# Substitutions in a minibinder against a cyanovirin-N domain

Target, a cyanovirin-N domain-containing protein from Cordycipitaceae: MRWTTNTFAAALGFAALGSCVHYTDSCSDTNLSGTTLSGHCGDNKGGNPASSLNLAQKVGNNGGVLTWGGVNFQQSCSEIVYNSWNGVLSAKCGNGGGRDVRTVLNLNDYISNNFGKLTFDS

Starting minibinder, 87 residues: DEENLSDEELDKEIKELLEIFVKNEEEFYEKFKKKVEGASPKFLKRIANSLVRASKVVKLSKEQKEIFADFLVDFMKMIDELEKALQ

The two are predicted to dock like this:
């Protein structure tokens, strides 16, 4: 085999083990209220404790782009929608030129479930 | 059956579709419509997640990012509405 069964199985094994574990896979009923993201997250001990965090601490608007590492996106963005089944945050944000533009940010790239606690990755 | 594709196989197809969006937005919508026609809400959600992943690797212009964001949000809303209608 050019991609031998062993090579292909190892690649699949690494791909499966290397798949990101998104907080949306292990947290239920996640919801955004104001800038507070909340939900119930598995703790790997049979529990599902409640947890929350404030997106205003890490999400900003950079020229019409929702940006991780900024702050207070809600001050210049409207029509803020959170999609619970994939962790996508969307908003219409001012671009600095008098125009509001639609922008999205995948929170699964930046938030983890840390043993039952929603946690900023950085 | 398309709904039996692995996530890796789906990501390849969706990435190819998003590359078409970059070159010819109208052709993307035509091909996308065919891909979603008759699809279950579960499969539509997999497609939406694949679009999000593809948007990280396909280079979109500033204007294309704005157009794509509008499209993605509308598509996700439609999925939610479809689920409600089927309950």
């Amino acid at each position: 085999m050019r991609w031998t069964t062993n090579t292909f199985a190892a690649a699949l094994g690494f791909a499966a083990l290397g798949s990101c574990v998104h907080y949306t896979d292990s947290c239920s009923d996640t919801n955004l209220s104001g800038t507070t993201l909340s939900g119930h997250c598995g703790d790997n001990k049979g529990g599902n404790p409640a947890s929350s965090l404030n997106l205003a601490q890490k999400v900003g608007n950079n020229g019409g782009v929702l940006t991780w590492g900024g702050v207070n996106f809600q001050q210049s963005c409207s029509e803020i929608v959170y999609n619970s089944w994939n962790g996508v945050l969307s908003a219409k944000c001012g671009n600095g030129g008098g125009r509001d533009v639609r922008t999205v940010l995948n929170l699964n790239d930046y938030i983890s479930n840390n043993f039952g606690k929603l946690t900023f990755d950085s | 059956d398309e709904e039996n594709l692995s996530d890796e196989e789906l990501d390849k197809e969706i990435k190819e579709l998003l590359e078409i969006f970059v070159k010819n937005e109208e052709e993307f919508y035509e091909k996308f419509k065919k891909k979603v026609e008759g699809a279950s809400p579960k499969f539509l959600k997999r497609i939406a997640n694949s679009l999000v992943r593809a948007s990280k690797v396909v280079k979109l212009s500033k204007e294309q990012k704005e157009i794509f964001a509008d499209f993605l949000v509308d598509f996700m809303k439609m999925i939610d509405e479809l689920e409600k209608a089927l309950q």

The site comprises target strands and the loop bearing W85 and N86. Binder helices 3 and 4 surround target W85 with K45, A48, M76, I79 and D80. Binder A69, D70 and V73 lie against target R102, while binder K56 and E66 form salt bridges with target D109 and R99, respectively.

The structures and effects on binding are a prediction model's estimates, presumably sensible but never measured. Each trial alters the baseline, the best binder so far.

## Trial 1

Changing A to I at position 69 and D to N at position 70 is expected to hurt greatly. In the baseline, A69 rests against target R102 and T103, and D70 forms a salt bridge with R102. The variant cannot be placed reliably, perhaps because of the added bulk, the lost charge or both.

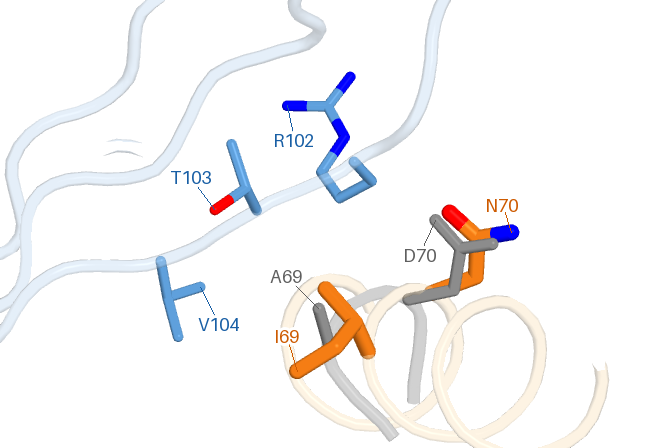
Substitutions to I69 and N70, with old side chains in gray, new ones in orange and target R102, T103 and V104 in blue. Here and below, any dashes link polar atoms that lie close in one sampled model; a bond that most other predictions lack is treated as absent in the text.

## Trial 2

Changing K to R at position 65 and L to K at position 82 is expected to help greatly. Neither helix 4 position touches the target consistently, before or after, so their contacts do not explain the gain. Both substitutions enter the baseline.

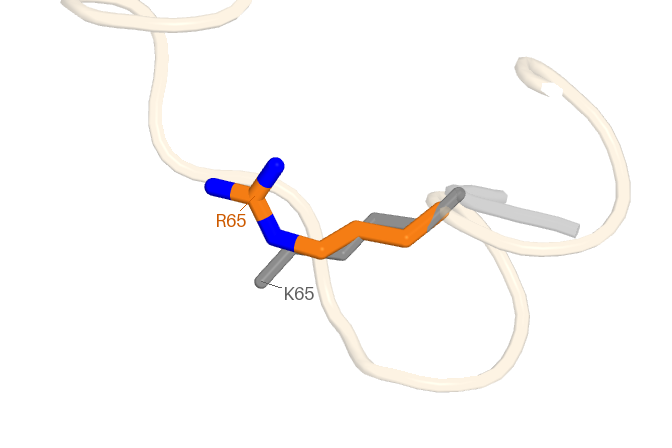
K to R at position 65, with no target residue near enough to draw.

## Trial 3

Together, K to M at position 45 and D to I at position 80 are expected to hurt severely. Binder K45 lies against target W85, and D80 hydrogen-bonds to it. Isoleucine's side chain cannot make that bond, which may be one reason the variant has no dependable pose.

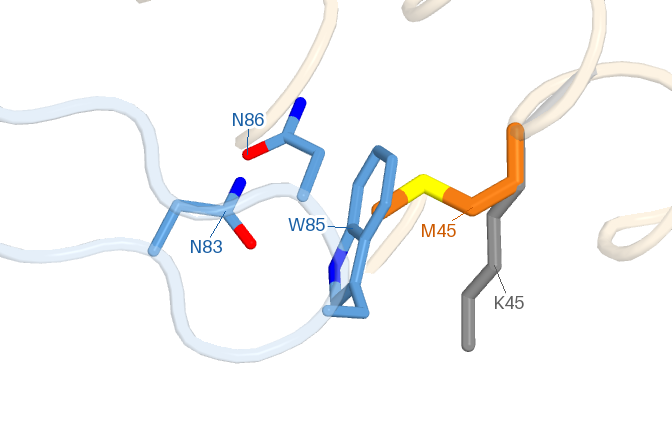
K to M at position 45, overlaid on the baseline pose near target N83, W85 and N86.

## Trial 4

The pair K to H at position 56 and I to Y at position 79 is expected to hurt considerably. Position 56 trades its salt bridge with target D109 for a hydrogen bond to the backbone of target V104, and position 79 loses its packing against target W85.

The binder shifts, bringing K45 to target N86 and the W85 backbone, and V52 to target V104. Meanwhile, binder A69 and D70 lose their packing against target T103 and R102, respectively, and D80 loses its hydrogen bond to target W85. The new contacts apparently fail to compensate.

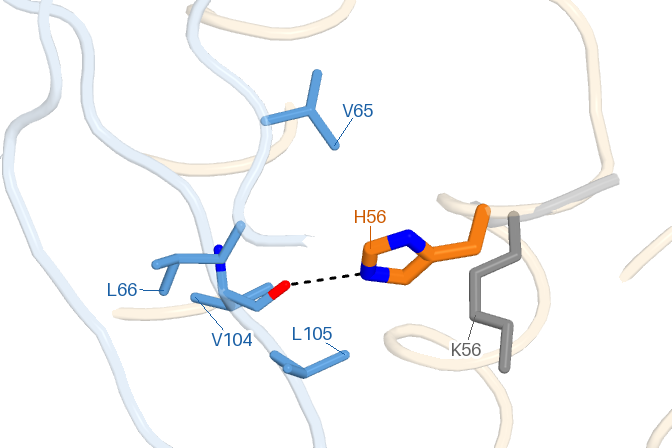
K to H at position 56 near target V65, L66, V104 and L105, with the old binder overlaid on the new pose.

## Trial 5

Substituting A to L at position 48 and L to G at position 72 is expected to hurt badly. Binder A48 sits against target W85, while L72 only grazes target V104. No convincing complex emerges. Leucine may crowd the tryptophan, and flexible glycine may destabilize helix 4.

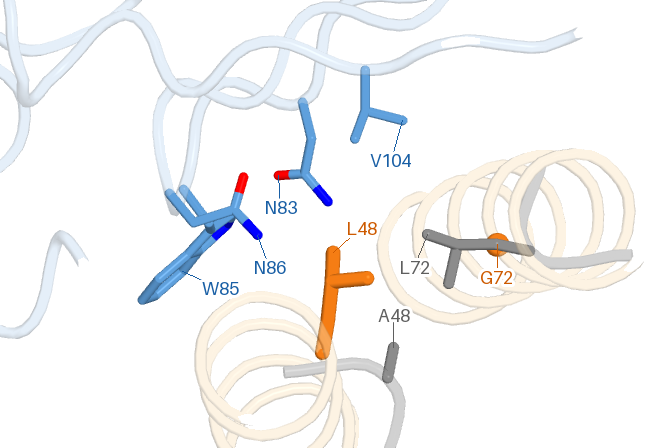
Substitutions to L48 and G72, with target N83, W85, N86 and V104.

## Trial 6

Here K to R at position 56 accompanies M to N at position 76, a combination expected to hurt greatly. The variant's placement is uncertain. Arginine retains the charge that pairs with target D109, but short, polar asparagine seems a poor replacement for a methionine spanning target N83, W85 and V88. The two effects cannot be separated.

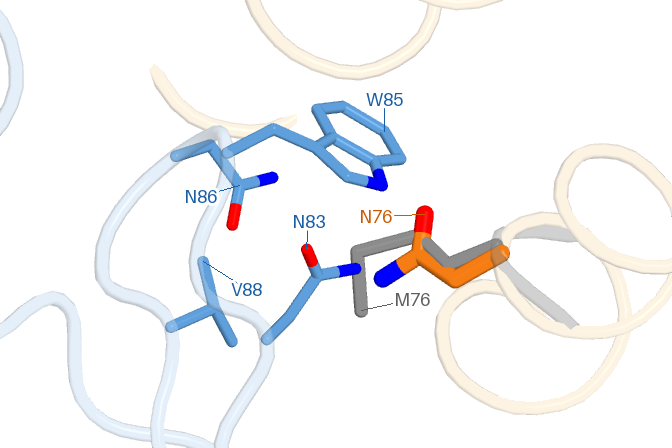
M to N at position 76, overlaid on the baseline pose near target N83, W85 and V88.

## Trial 7

Two lysine substitutions, A to K at position 48 and D to K at position 80, are expected to hurt severely. Both original residues contact target W85, and the model cannot settle the variant on the site. Lysine may be too long at 48, and at 80 its side chain cannot accept a hydrogen bond.

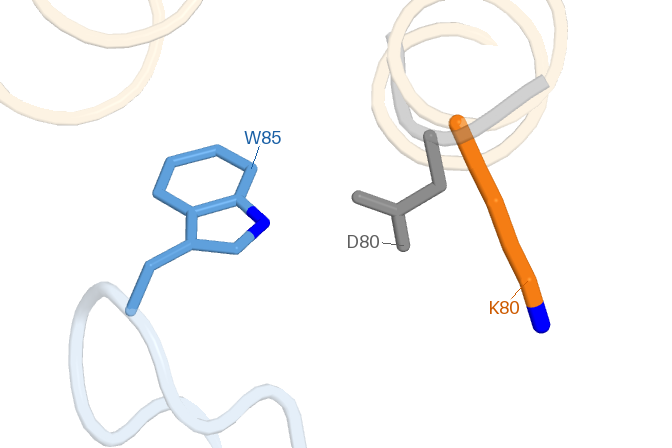
D to K at position 80, overlaid on the baseline pose beside target W85.

## Trial 8

Changing K to S at position 62 and A to Q at position 69 is expected to hurt a great deal. Position 62 loses a glancing contact with target G63. Binder Q69 meets target V104 instead of R102 and T103, suggesting that the longer side chain cannot reproduce alanine's close fit.

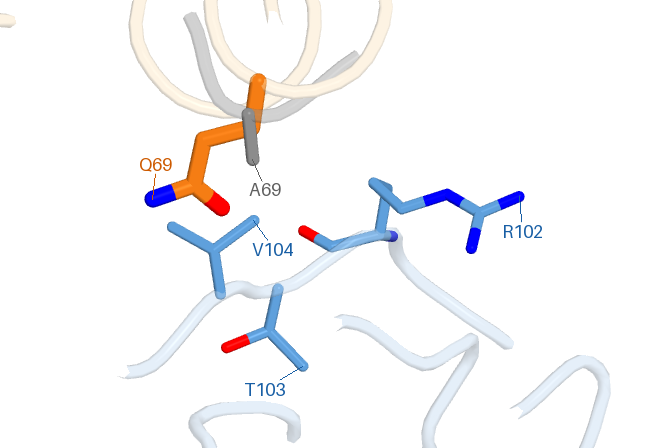
A to Q at position 69, with target R102, T103 and V104.

## Trial 9

Combining K to R at position 45 with D to P at position 80 is expected to hurt. Binder R45 still leans on target W85, but P80 loses the hydrogen bond to it. The pose moves, bringing binder V52 against target V88. Proline lacks a backbone NH and may also distort helix 4.

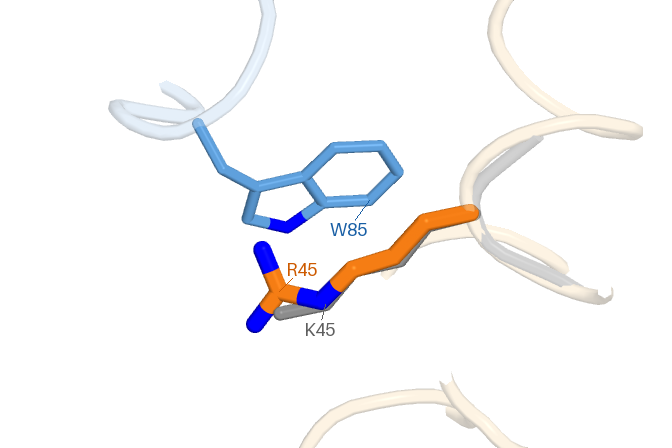
K to R at position 45, beside target W85.

## Trial 10

The substitutions A to K at position 69 and D to L at position 70 are expected to hurt badly. Leucine removes the acidic partner of target R102, while lysine puts a positive charge where alanine touches that arginine. Attraction may thus become repulsion, although there is no trustworthy pose to confirm it.

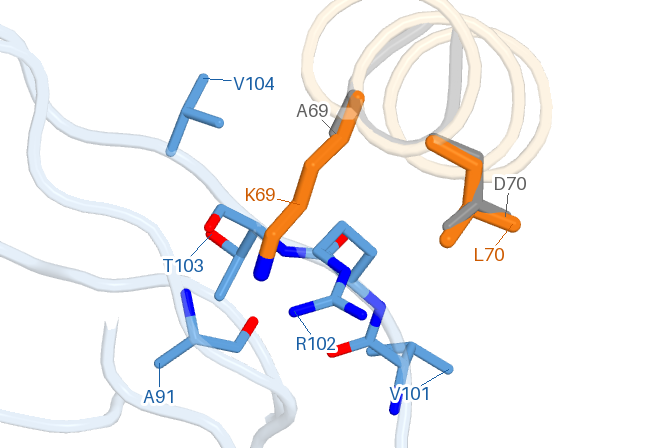
Substitutions to K69 and L70, overlaid on the baseline pose along target V101 to V104.

## Trial 11

Changing V to Q at both positions 52 and 73 is expected to hurt greatly. The baseline valines pack against target N106 and R102, respectively. Their compact, nonpolar shape may fit better than glutamine even beside these polar partners, though the variant's binding mode is unresolved.

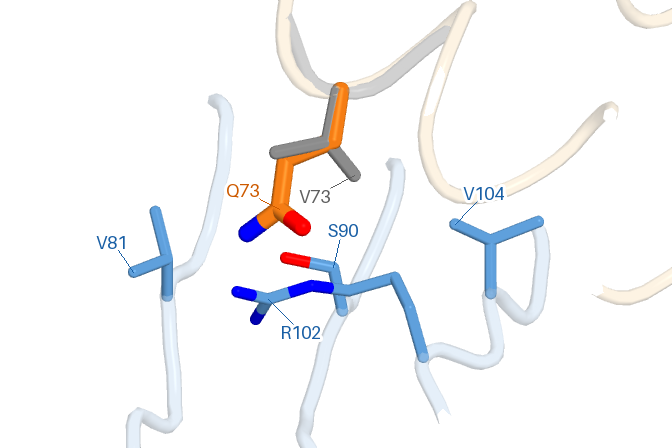
V to Q at position 73, overlaid on the baseline pose near target S90, R102 and V104.

## Trial 12

Introducing A to Y at position 69 with D to I at position 80 is expected to hurt considerably. Binder Y69 keeps contact with target R102 and T103 and adds V104. Binder I80 merely brushes target N83 and W85, without the hydrogen bond. Either the wider packing is unhelpful or the change at 80 outweighs it.

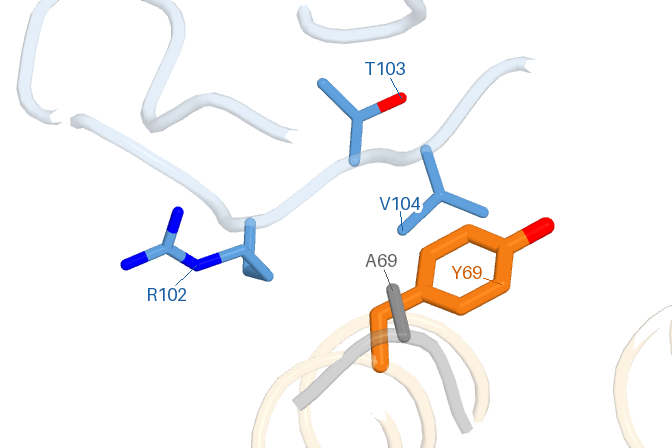
A to Y at position 69, with target R102, T103 and V104.

## Trial 13

Together, V to S at position 52 and I to F at position 79 are expected to hurt severely. The model finds no reliable arrangement. Serine offers less surface than valine to target N106, and a rigid phenyl ring may not fit where isoleucine meets target W85.

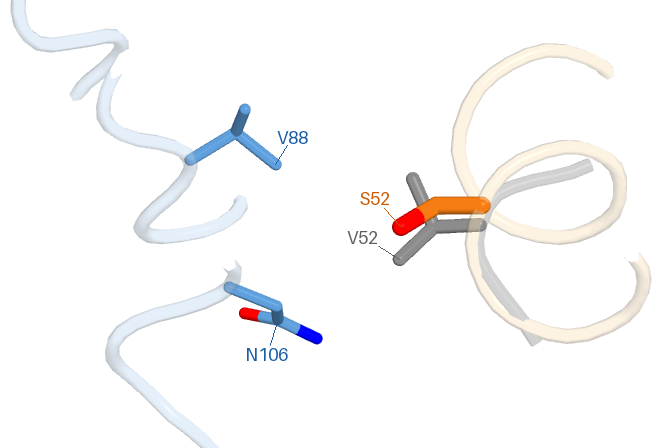
V to S at position 52, overlaid on the baseline pose near target V88 and N106.

## Trial 14

This trial pairs K to S at position 45 with M to Q at position 76 and is expected to hurt greatly. Serine may fall short of target W85, which lysine reaches. Glutamine resembles methionine in length but presents a polar amide to target W85 and V88. Both explanations are tentative, since the pose is uncertain.

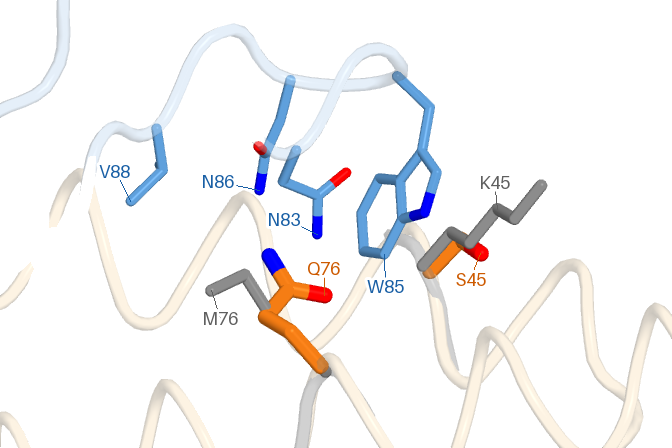
Substitutions to S45 and Q76, overlaid on the baseline pose near target N83, W85, N86 and V88.

## Trial 15

Two tryptophan substitutions, E to W at position 66 and L to W at position 72, are expected to hurt badly. In the baseline, E66 rests on target V101 and L72 lightly touches target V104. The variant does not dock convincingly, possibly because the large rings hold helix 4 away from the strand.

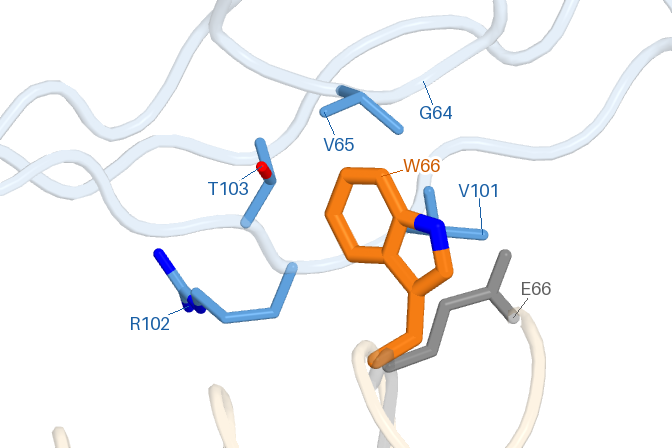
E to W at position 66, overlaid on the baseline pose near target V101, R102 and T103.

## Trial 16

Changing A to I at position 48 and D to M at position 80 is expected to hurt a great deal. Binder I48 still contacts target W85, but M80 only skims it and loses the hydrogen bond. The bond between binder N49 and target N86 also disappears, perhaps because of the added bulk at position 48.

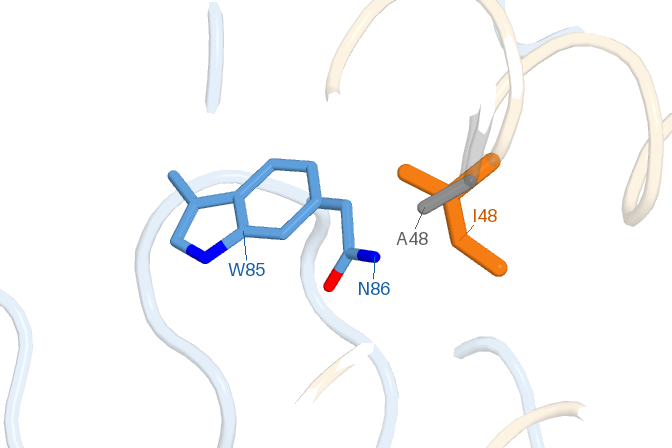
A to I at position 48, with target W85 and N86.

## Trial 17

Changing D to N at both positions 1 and 80 is expected to help. Position 1, in a loop, makes no lasting target contact in either form. Binder N80 keeps the hydrogen bond to target W85 and adds one to target N83, consistent with an amide's ability to both accept and donate. This is the likelier source of the gain, although neither substitution is tested alone. Both enter the baseline.

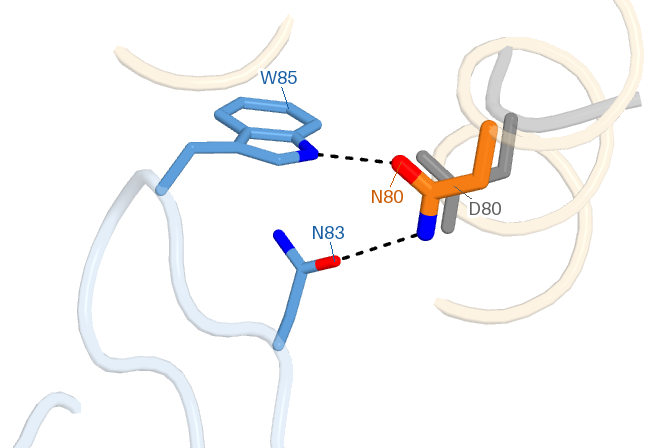
D to N at position 80, with target N83 and W85.

## Final design and preferences of the target

The best design comes from trial 17 and carries N1, R65, N80 and K82. Together, these substitutions are expected to help greatly relative to the start.

Final sequence: NEENLSDEELDKEIKELLEIFVKNEEEFYEKFKKKVEGASPKFLKRIANSLVRASKVVKLSKEQREIFADFLVDFMKMINEKEKALQ

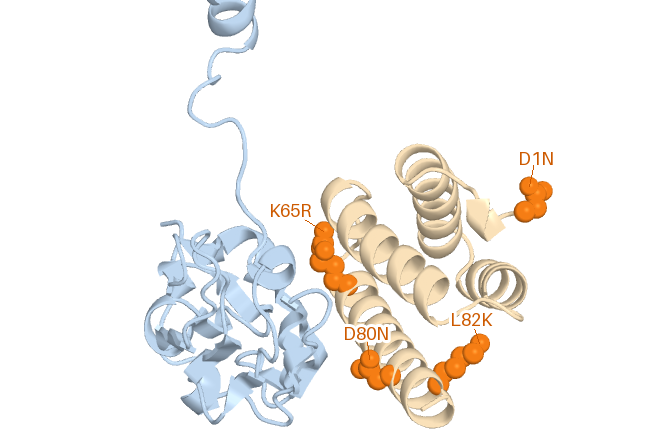
The final complex, with the target in pale blue, the binder in pale orange and side chains that differ from the start as orange spheres.

The predictions favor a close fit around target W85. The binder supplies a long side chain at 45, a small alanine at 48, nonpolar M76 and I79, and a hydrogen-bond acceptor at 80, apparently best as asparagine. Binder N49 adds a hydrogen bond to target N86.

Along the strands, they favor compact binder residues at 52, 69 and 73, together with complementary charges: acids at 66 and 70 facing target R99 and R102, and lysine at 56 facing target D109. Binder R65 and K82 are favored as a pair, for reasons the contacts do not reveal.

The predictions disfavor added bulk at 48 or 69, polar replacements at 52, 73 or 76, aromatic rings at 79, and loss of the charge at 70 or the hydrogen bond at 80. Because every trial changes two positions, each single-position preference remains an inference.